# Shaping a minibinder against YycF

The starting design is a 78-residue minibinder directed at the bacterial transcriptional regulatory protein YycF.

Target sequence: MSSMVPTETYRLLVVEDDRELAGMVADFLESHGFLAQVEHDGLEAVRRIREEPFDAVILDIGLPNLDGIEVCRAVRPNFDGPILILTARGGEIDEVVALEVGADDYMSKPVRPRALLARLKVHLRRVDASLPHSDNDVLRIGELTINPSCREVTLDGQVIGLTTAEFDLLESLARQAGVVVPRAEIYEQLNGIRYDGLDRSIDLRVSRLRRKLGDDPQNPTMIKSVRGVGYILVARP

Starting binder: QKAKIEALLDELLFGKGGIPVGIQPAHLPLEIIAEKRQQSKELRELVKNSDVSEKDKKEFNQYLDDADFFLNKMEENN

Predicted structure:
């Protein structure tokens, strides 16, 4: 008889042109319970992501033949899993473009290995069987309903399509509806590491989330900014 | 003490030679690897003897475990 080992091991593609680095990153991820494969070329990465069943992709921007932004743009229409992009230091412009092409997250190099692992786990966690799920875990805030078990959001009965990152942000705010959630707390919940005060990705994600919820970014009524502190999801819209 | 530990950890991870994740080069000279191993050992002692919370001690030790993992891999590749 075969082992009763669970079949929930996630398959990852690490796209990085430095072969030794890619191997060490893959080994690190495998030591933490993932199946990791490496790819060194952007064009080949597109082909593999389309043809092989990966659960998530870690994507360096600096790739030969097709850079990581273009890889993300090419595969996003047919790949629903998390895409985490690694960017060059000081790449705020690259962050905006990465989110526009559908990346679920970005990280500026250099990257702590634990931060990479934590962010990857957060984006994949919604399918992590270690958390019990039931109808009691459904969050209801006015006309907004959030079901973490199936990662579904409805507003006024209409399904709202969110990326993994947008869903995670909304859930984080909704669990503390009516309470101001500091940026540092949001950052740590979403990224699994401490907030350094310089990462502005939360603000960009809030702006995109507002738009998808029909919450006017210029005059919001659902997700409000508290200057110098953080964000609040209004408990009674 | 927490801020001091965080600064020393950042120096270990991002100082000369760096522990690369998504950054070149992945290859360090053996003498630099040995230097970083000593830094990791000293930082573990500092964490152990610090007055930071037990949650913080656990987190710092996880970062050090990760650094040691990559140092081991780099040494194997030499």
């Amino acid at each position: 008889m075969s082992s009763m080992v669970p079949t929930e091991t996630y398959r990852l593609l690490v796209v990085e042109d430095d072969r030794e680095l890619a191997g060490m990153v893959a080994d690190f991820l495998e030591s933490h319970g993932f199946l990791a494969q490496v790819e060194h070329d952007g064009l080949e990465a597109v082909r593999r992501i389309r043809e092989e069943p990966f659960d998530a992709v870690i994507l360096d921007i600096g790739l030969p033949n097709l850079d990581g932004i273009e890889v993300c743009r090419a595969v996003r229409p047919n790949f629903d899993g998390p895409i985490l992009i690694l960017t060059a230091r000081g790449g705020e412009i690259d962050e905006v473009v990465a989110l526009e092409v559908g990346a679920d997250d970005y990280m500026s190099k250099p990257v702590r290995p634990r931060a990479l692992l934590a962010r990857l786990k957060v984006h994949l966690r919604r399918v992590d069987a270690s958390l019990p799920h039931s109808d009691n875990d459904v969050l209801r805030i006015g006309e907004l309903t959030i079901n973490p078990s199936c990662r579904e959001v409805t507003l006024d009965g209409q399904v709202i399509g969110l990326t993994t990152a947008e869903f995670d942000l909304l859930e984080s705010l909704a669990r503390q509806a009516g309470v101001v959630v500091p940026r540092a707390e949001i950052y740590e919940q979403l990224n699994g590491i401490r907030y350094d005060g310089l990462d502005r990705s939360i603000d960009l994600r809030v702006s995109r989330l507002r738009r998808k919820l029909g919450d006017d970014p210029q005059n919001p009524t659902m997700i409000k900014s508290v200057r110098g502190v953080g964000y609040i999801l209004v408990a009674r819209p | 003490q927490k801020a001091k530990i965080e600064a020393l950890l950042d120096e270990l991870l991002f100082g000369k030679g760096g522990i690369p994740v998504g950054i070149q080069p992945a290859h360090l000279p053996l003498e630099i690897i040995a230097e970083k191993r000593q830094q990791s050992k000293e930082l573990r002692e500092l964490v152990k003897n610090s007055d930071v919370s037990e949650k913080d001690k656990k987190e710092f030790n996880q970062y050090l475990d990760d650094a040691d993992f990559f140092l081991n891999k780099m040494e194997e590749n030499n």

The binder's first helix lies against target Pro110, Val111 and Arg112 and reaches Arg194. The following loop meets target Glu20, Leu21 and the stretch around Pro110. From the third helix, Phe69, Phe70 and Met74 cover a patch around target Met24 and Phe28, while binder Asp66 and Lys73 form salt bridges with target Arg114 and Asp27, respectively.

Every structure and binding outcome here comes from computation rather than experiment. Each candidate is made from, and compared with, the best design so far, called the parent sequence.

## P25N

What happens when a loop proline becomes asparagine? P25N is predicted to be helpful, and it joins the parent sequence. Binder Pro25 has no consistent target contact, whereas asparagine grazes target Leu21 and Met24, and binder His27 now rests against target Glu20. Removing proline's rigid ring may let the loop settle more comfortably.

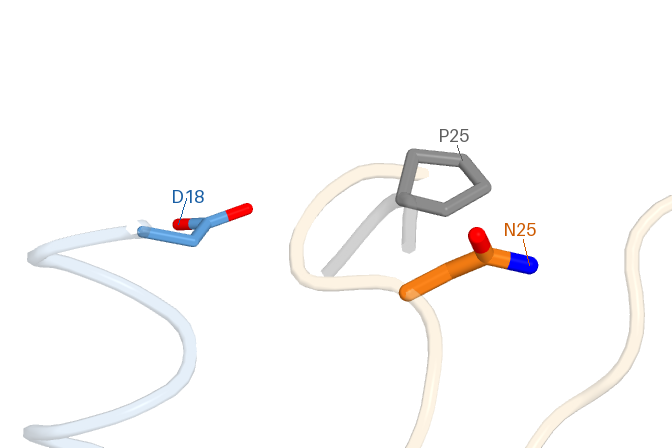
P25N is shown near target Asp18, with the old side chain gray, the new one orange and the target blue. Here and below, any dashes link polar atoms that lie close in one sampled model; a bond that most other predictions lack is treated as absent in the text.

## G22V + Q24G

Can the loop give up one glycine and gain another? G22V + Q24G is predicted to be tolerated, without clear gain, so the parent sequence stays. Binder position 22 loses its faint touch on target Val111, and position 24 trades packing against target Pro110 for glancing contacts with Leu21 and Lys109. Binder Phe14 and His27 also lose packing against target Arg112 and Glu20, respectively. The contacts do not explain why these losses cost so little.

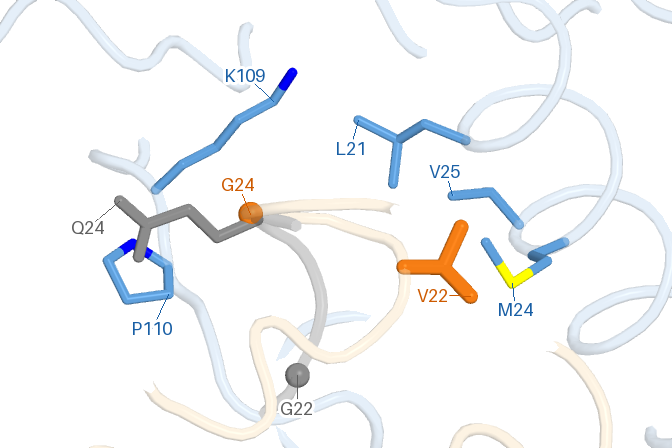
G22V + Q24G appears near target Leu21, Lys109 and Pro110, with the old binder laid onto the new pose.

## E6L

Does a first-helix glutamate need its charge? E6L is predicted to be harmless but no improvement, and it is left behind. Although binder Glu6 pairs with target Arg194 in the starting model, it has no stable partner in the current parent sequence. Leucine only brushes that arginine, so little seems to be at stake.

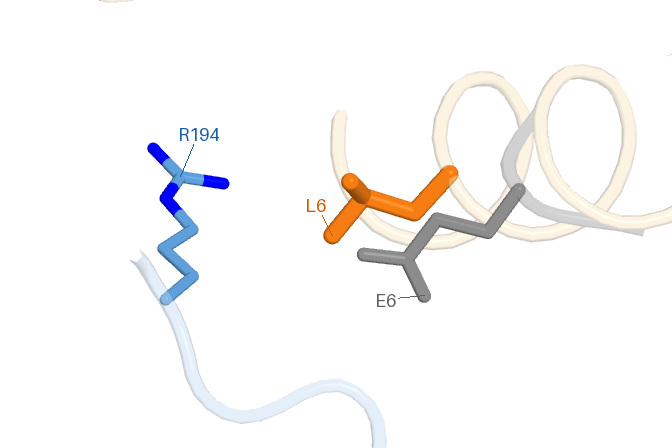
E6L is shown beside target Arg194.

## F14L

What if leucine replaces an aromatic ring in the same helix? F14L is predicted to be highly advantageous and is carried forward. Binder Phe14 lies against target Pro110 and Arg112; leucine keeps both and adds Val111. Its smaller, branched side chain probably fits this target loop better than a flat ring.

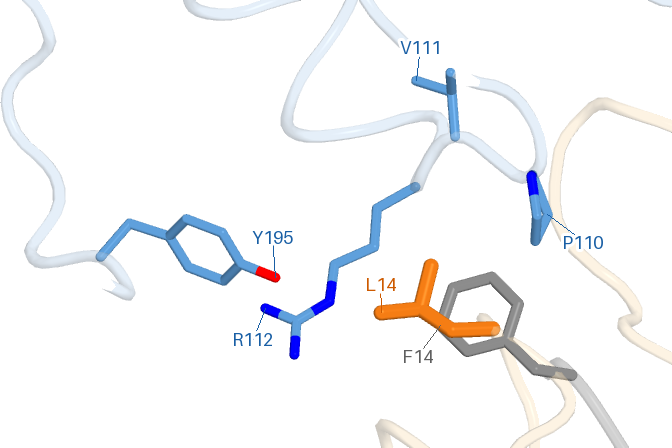
F14L is shown with target Pro110, Val111, Arg112 and Tyr195.

## K73S

Could serine stand in for a third-helix lysine? K73S is predicted to be harmful, so lysine stays. Binder Lys73 lies along target Met24 and Asp27 and forms a salt bridge with the latter. Short, neutral serine retains only Met24, suggesting that reach and positive charge matter here.

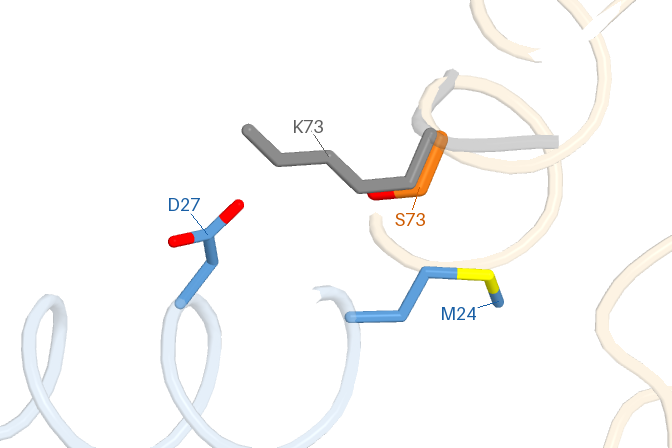
K73S is shown with target Met24 and Asp27.

## A26R + D66G

How does the binder fare with arginine in the loop and glycine in the third helix? A26R + D66G is predicted to be severely damaging and is dropped. In the parent sequence, Ala26 sits against target Glu20 and Leu21. Binder Asp66 touches target Phe28 and Pro113 and holds Arg114 through both a salt bridge and a hydrogen bond to its backbone. The candidate has no reliable modelled placement, so crowding at position 26 and loss of the aspartate both remain possible causes.

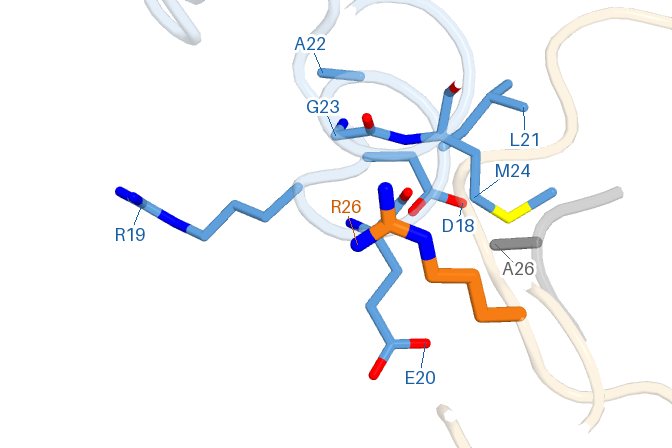
A26R is laid onto the earlier design's pose near target Asp18, Glu20 and Leu21.

## Q24G + A26L

Suppose one loop side chain disappears while another grows: what follows? This candidate, Q24G + A26L, is predicted to be very harmful and is set aside. Binder Gly24 only skims target Leu21, Lys109 and Pro110, where glutamine rests on Pro110. Binder Leu26 keeps target Leu21 but exchanges Glu20 for Asp18. Since Q24G is tolerated alongside G22V, suspicion falls on the bulky leucine amid acidic neighbours, though no candidate isolates it.

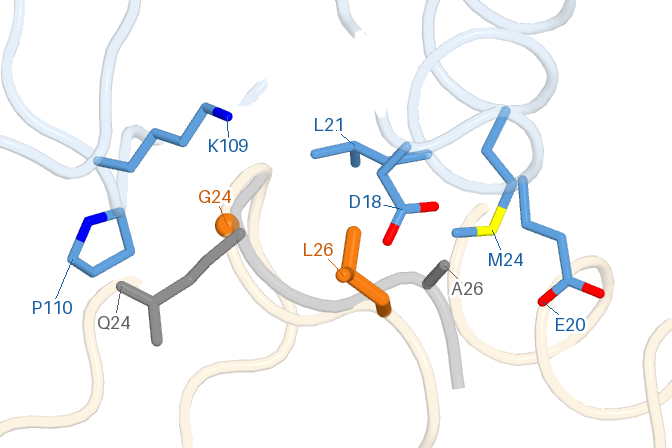
Q24G + A26L is shown with target Asp18, Glu20, Leu21, Lys109 and Pro110.

## M74V

Is one hydrophobic residue as good as another near the binder's end? M74V is predicted to be strongly damaging, and methionine remains. Binder Met74 rests on target Met24, while the valine candidate cannot be placed with confidence. Valine is shorter and less suited to helices, and either property could contribute.

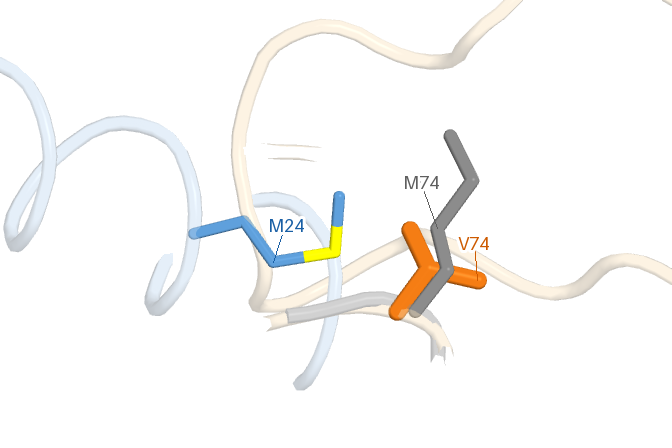
M74V is overlaid on the earlier design's pose beside target Met24.

## D66N

What if aspartate becomes its neutral amide? D66N is predicted to be very harmful and is not kept. No dependable pose emerges to show what survives of binder Asp66's contacts. Because asparagine is nearly the same size, the likely loss is the charge pairing with target Arg114.

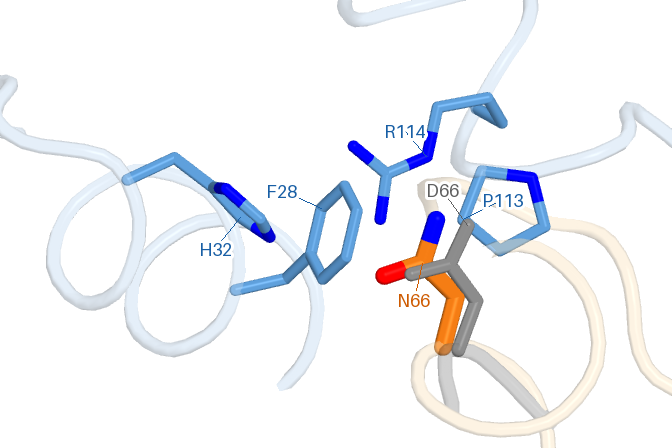
D66N is laid onto the earlier design's pose among target Phe28, His32, Pro113 and Arg114.

## P20G + Q62E

What comes of a more flexible loop and an extra acid on the third helix? Together, P20G + Q62E are predicted to be highly damaging, and neither is retained. Binder Pro20 leans on target Pro110, whereas glycine has no lasting contact. Binder position 62 touches target Arg114 either way, gaining no salt bridge. Losing proline's packing and stiffness is a plausible cause, but the substitutions are not tested separately.

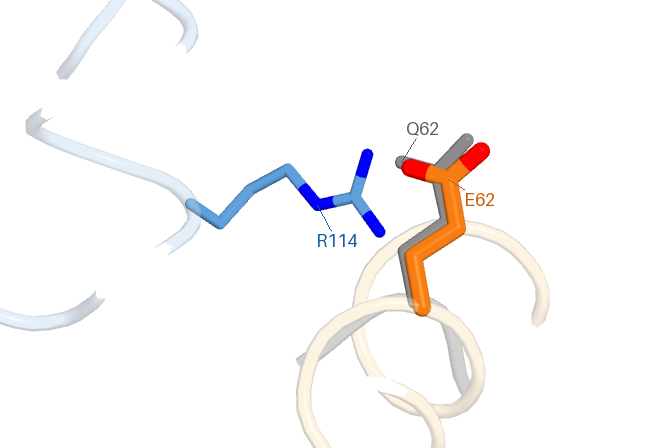
Q62E is shown beside target Arg114.

## D66E

Can position 66 keep its charge on a longer side chain? D66E is predicted to be harmful, so aspartate stays. Glutamate preserves the contacts with target Phe28, Pro113 and Arg114, including the salt bridge and hydrogen bond, but binder Ile23 loses target Val25. The extra length may shift the binder, while the retained charge may explain why it fares better than asparagine.

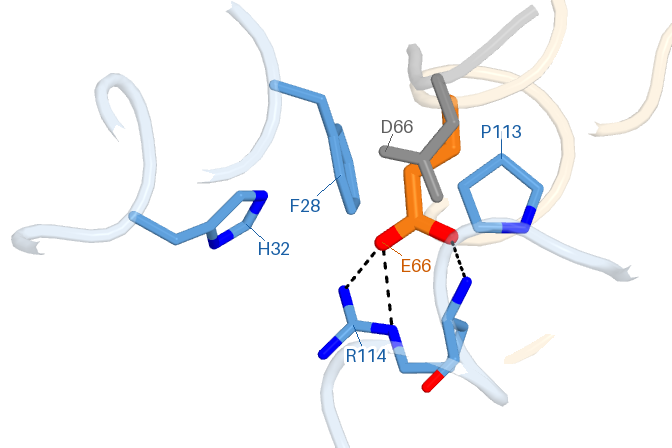
D66E is shown with target Phe28, His32, Pro113 and Arg114.

## I23Y

How does tyrosine do in place of the loop's isoleucine? This substitution, I23Y, is predicted to be severely damaging and is discarded. Binder Ile23 nestles among target Val25, Val111, Pro113 and Leu116, with a backbone hydrogen bond to Val111. Tyrosine keeps that bond and adds target Leu21, Leu86 and Lys109, but loses Pro113, while binder Phe69 leaves target Ser31. Despite reaching further, a large ring with a polar tip probably suits this hydrophobic pocket poorly.

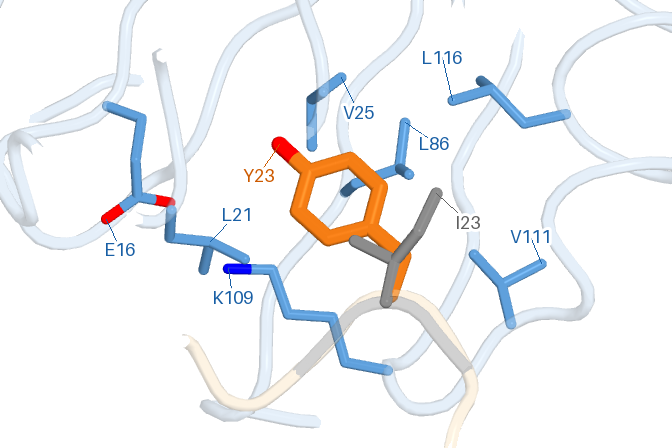
I23Y is shown among target Leu21, Val25, Leu86, Lys109, Val111 and Leu116.

## F69V

Can valine replace a ring on the third helix? F69V is predicted to be strongly harmful, leaving the parent sequence unchanged. Binder Phe69 spans target Asp27, Phe28 and Ser31. The candidate's placement is uncertain, but valine is presumably too short to cover that helical surface.

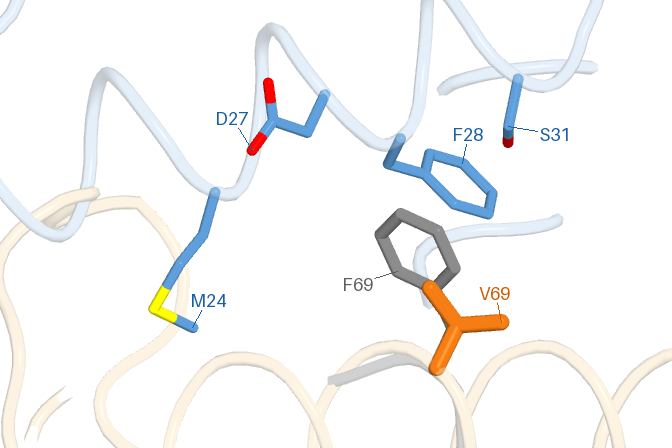
F69V is overlaid on the earlier design's pose near target Met24, Asp27, Phe28 and Ser31.

## Y63D + L64I

What about turning a third-helix tyrosine into aspartate and its neighbour into isoleucine? Y63D + L64I is predicted to be advantageous, and both enter the parent sequence. Binder Tyr63 rests on target Arg114, whereas aspartate forms salt bridges with target Arg112 and Arg194. Binder Asp10 switches from Arg112 to Arg194, and binder Lys2 no longer sits near Arg194's like charge, although binder Ile23 loses packing against target Val111. Position 64 makes no persistent target contact in either form. Better charge matching is therefore the likelier explanation, though an indirect contribution from Ile64 remains possible.

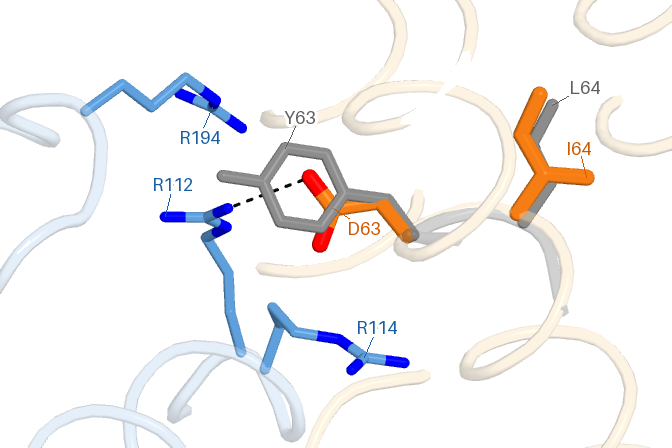
Y63D + L64I is shown with target Arg112, Arg114 and Arg194.

## E6A + D63L

What happens if nonpolar residues replace acids on the first and third helices? E6A + D63L is predicted to be damaging and is not adopted. Binder Glu6 now lies against target Arg194, while alanine merely grazes Arg112. Binder Leu63 touches target Arg112 and Arg114 but gives up aspartate's salt bridges, and binder Asp10 returns from Arg194 to Arg112. This fits a preference for acids here, without separating the two substitutions.

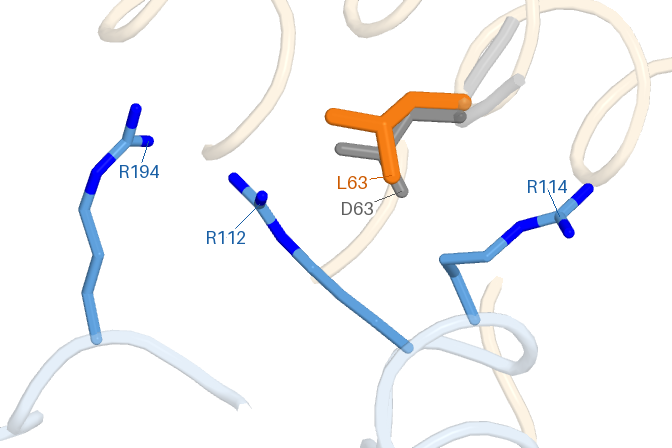
D63L is shown with target Arg112, Arg114 and Arg194.

## P25N + F14L + Y63D + L64I

The best design overall carries these four substitutions and is predicted to bind far better than the start.

Final binder: QKAKIEALLDELLLGKGGIPVGIQNAHLPLEIIAEKRQQSKELRELVKNSDVSEKDKKEFNQDIDDADFFLNKMEENN

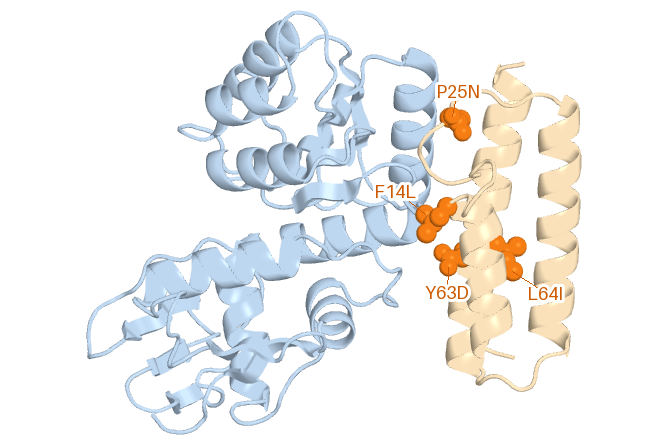
The final complex shows the target in pale blue and the binder in pale orange, with side chains changed from the start as orange spheres.

So what does YycF want from a binder? The predictions favor acids facing its arginines: binder Asp66 for target Arg114, and probably binder Asp63 for target Arg112 and Arg194. They also favor a long, positive side chain at binder position 73, opposite target Asp27.

For packing, they favor binder Leu14 against the target loop at Pro110, Ile23 in the pocket by target Leu116, and Phe69 and Met74 on the helix bearing target Met24 and Phe28. Binder Phe70 shares that surface but is never varied. In the binder loop, asparagine is preferred to proline at position 25, and paired substitutions tentatively support keeping Pro20 and a small residue at 26.

The changes to avoid in the binder, by these predictions, are neutralizing or lengthening Asp66, putting tyrosine at 23, shortening Lys73 to serine, and shrinking Phe69 or Met74 to valine.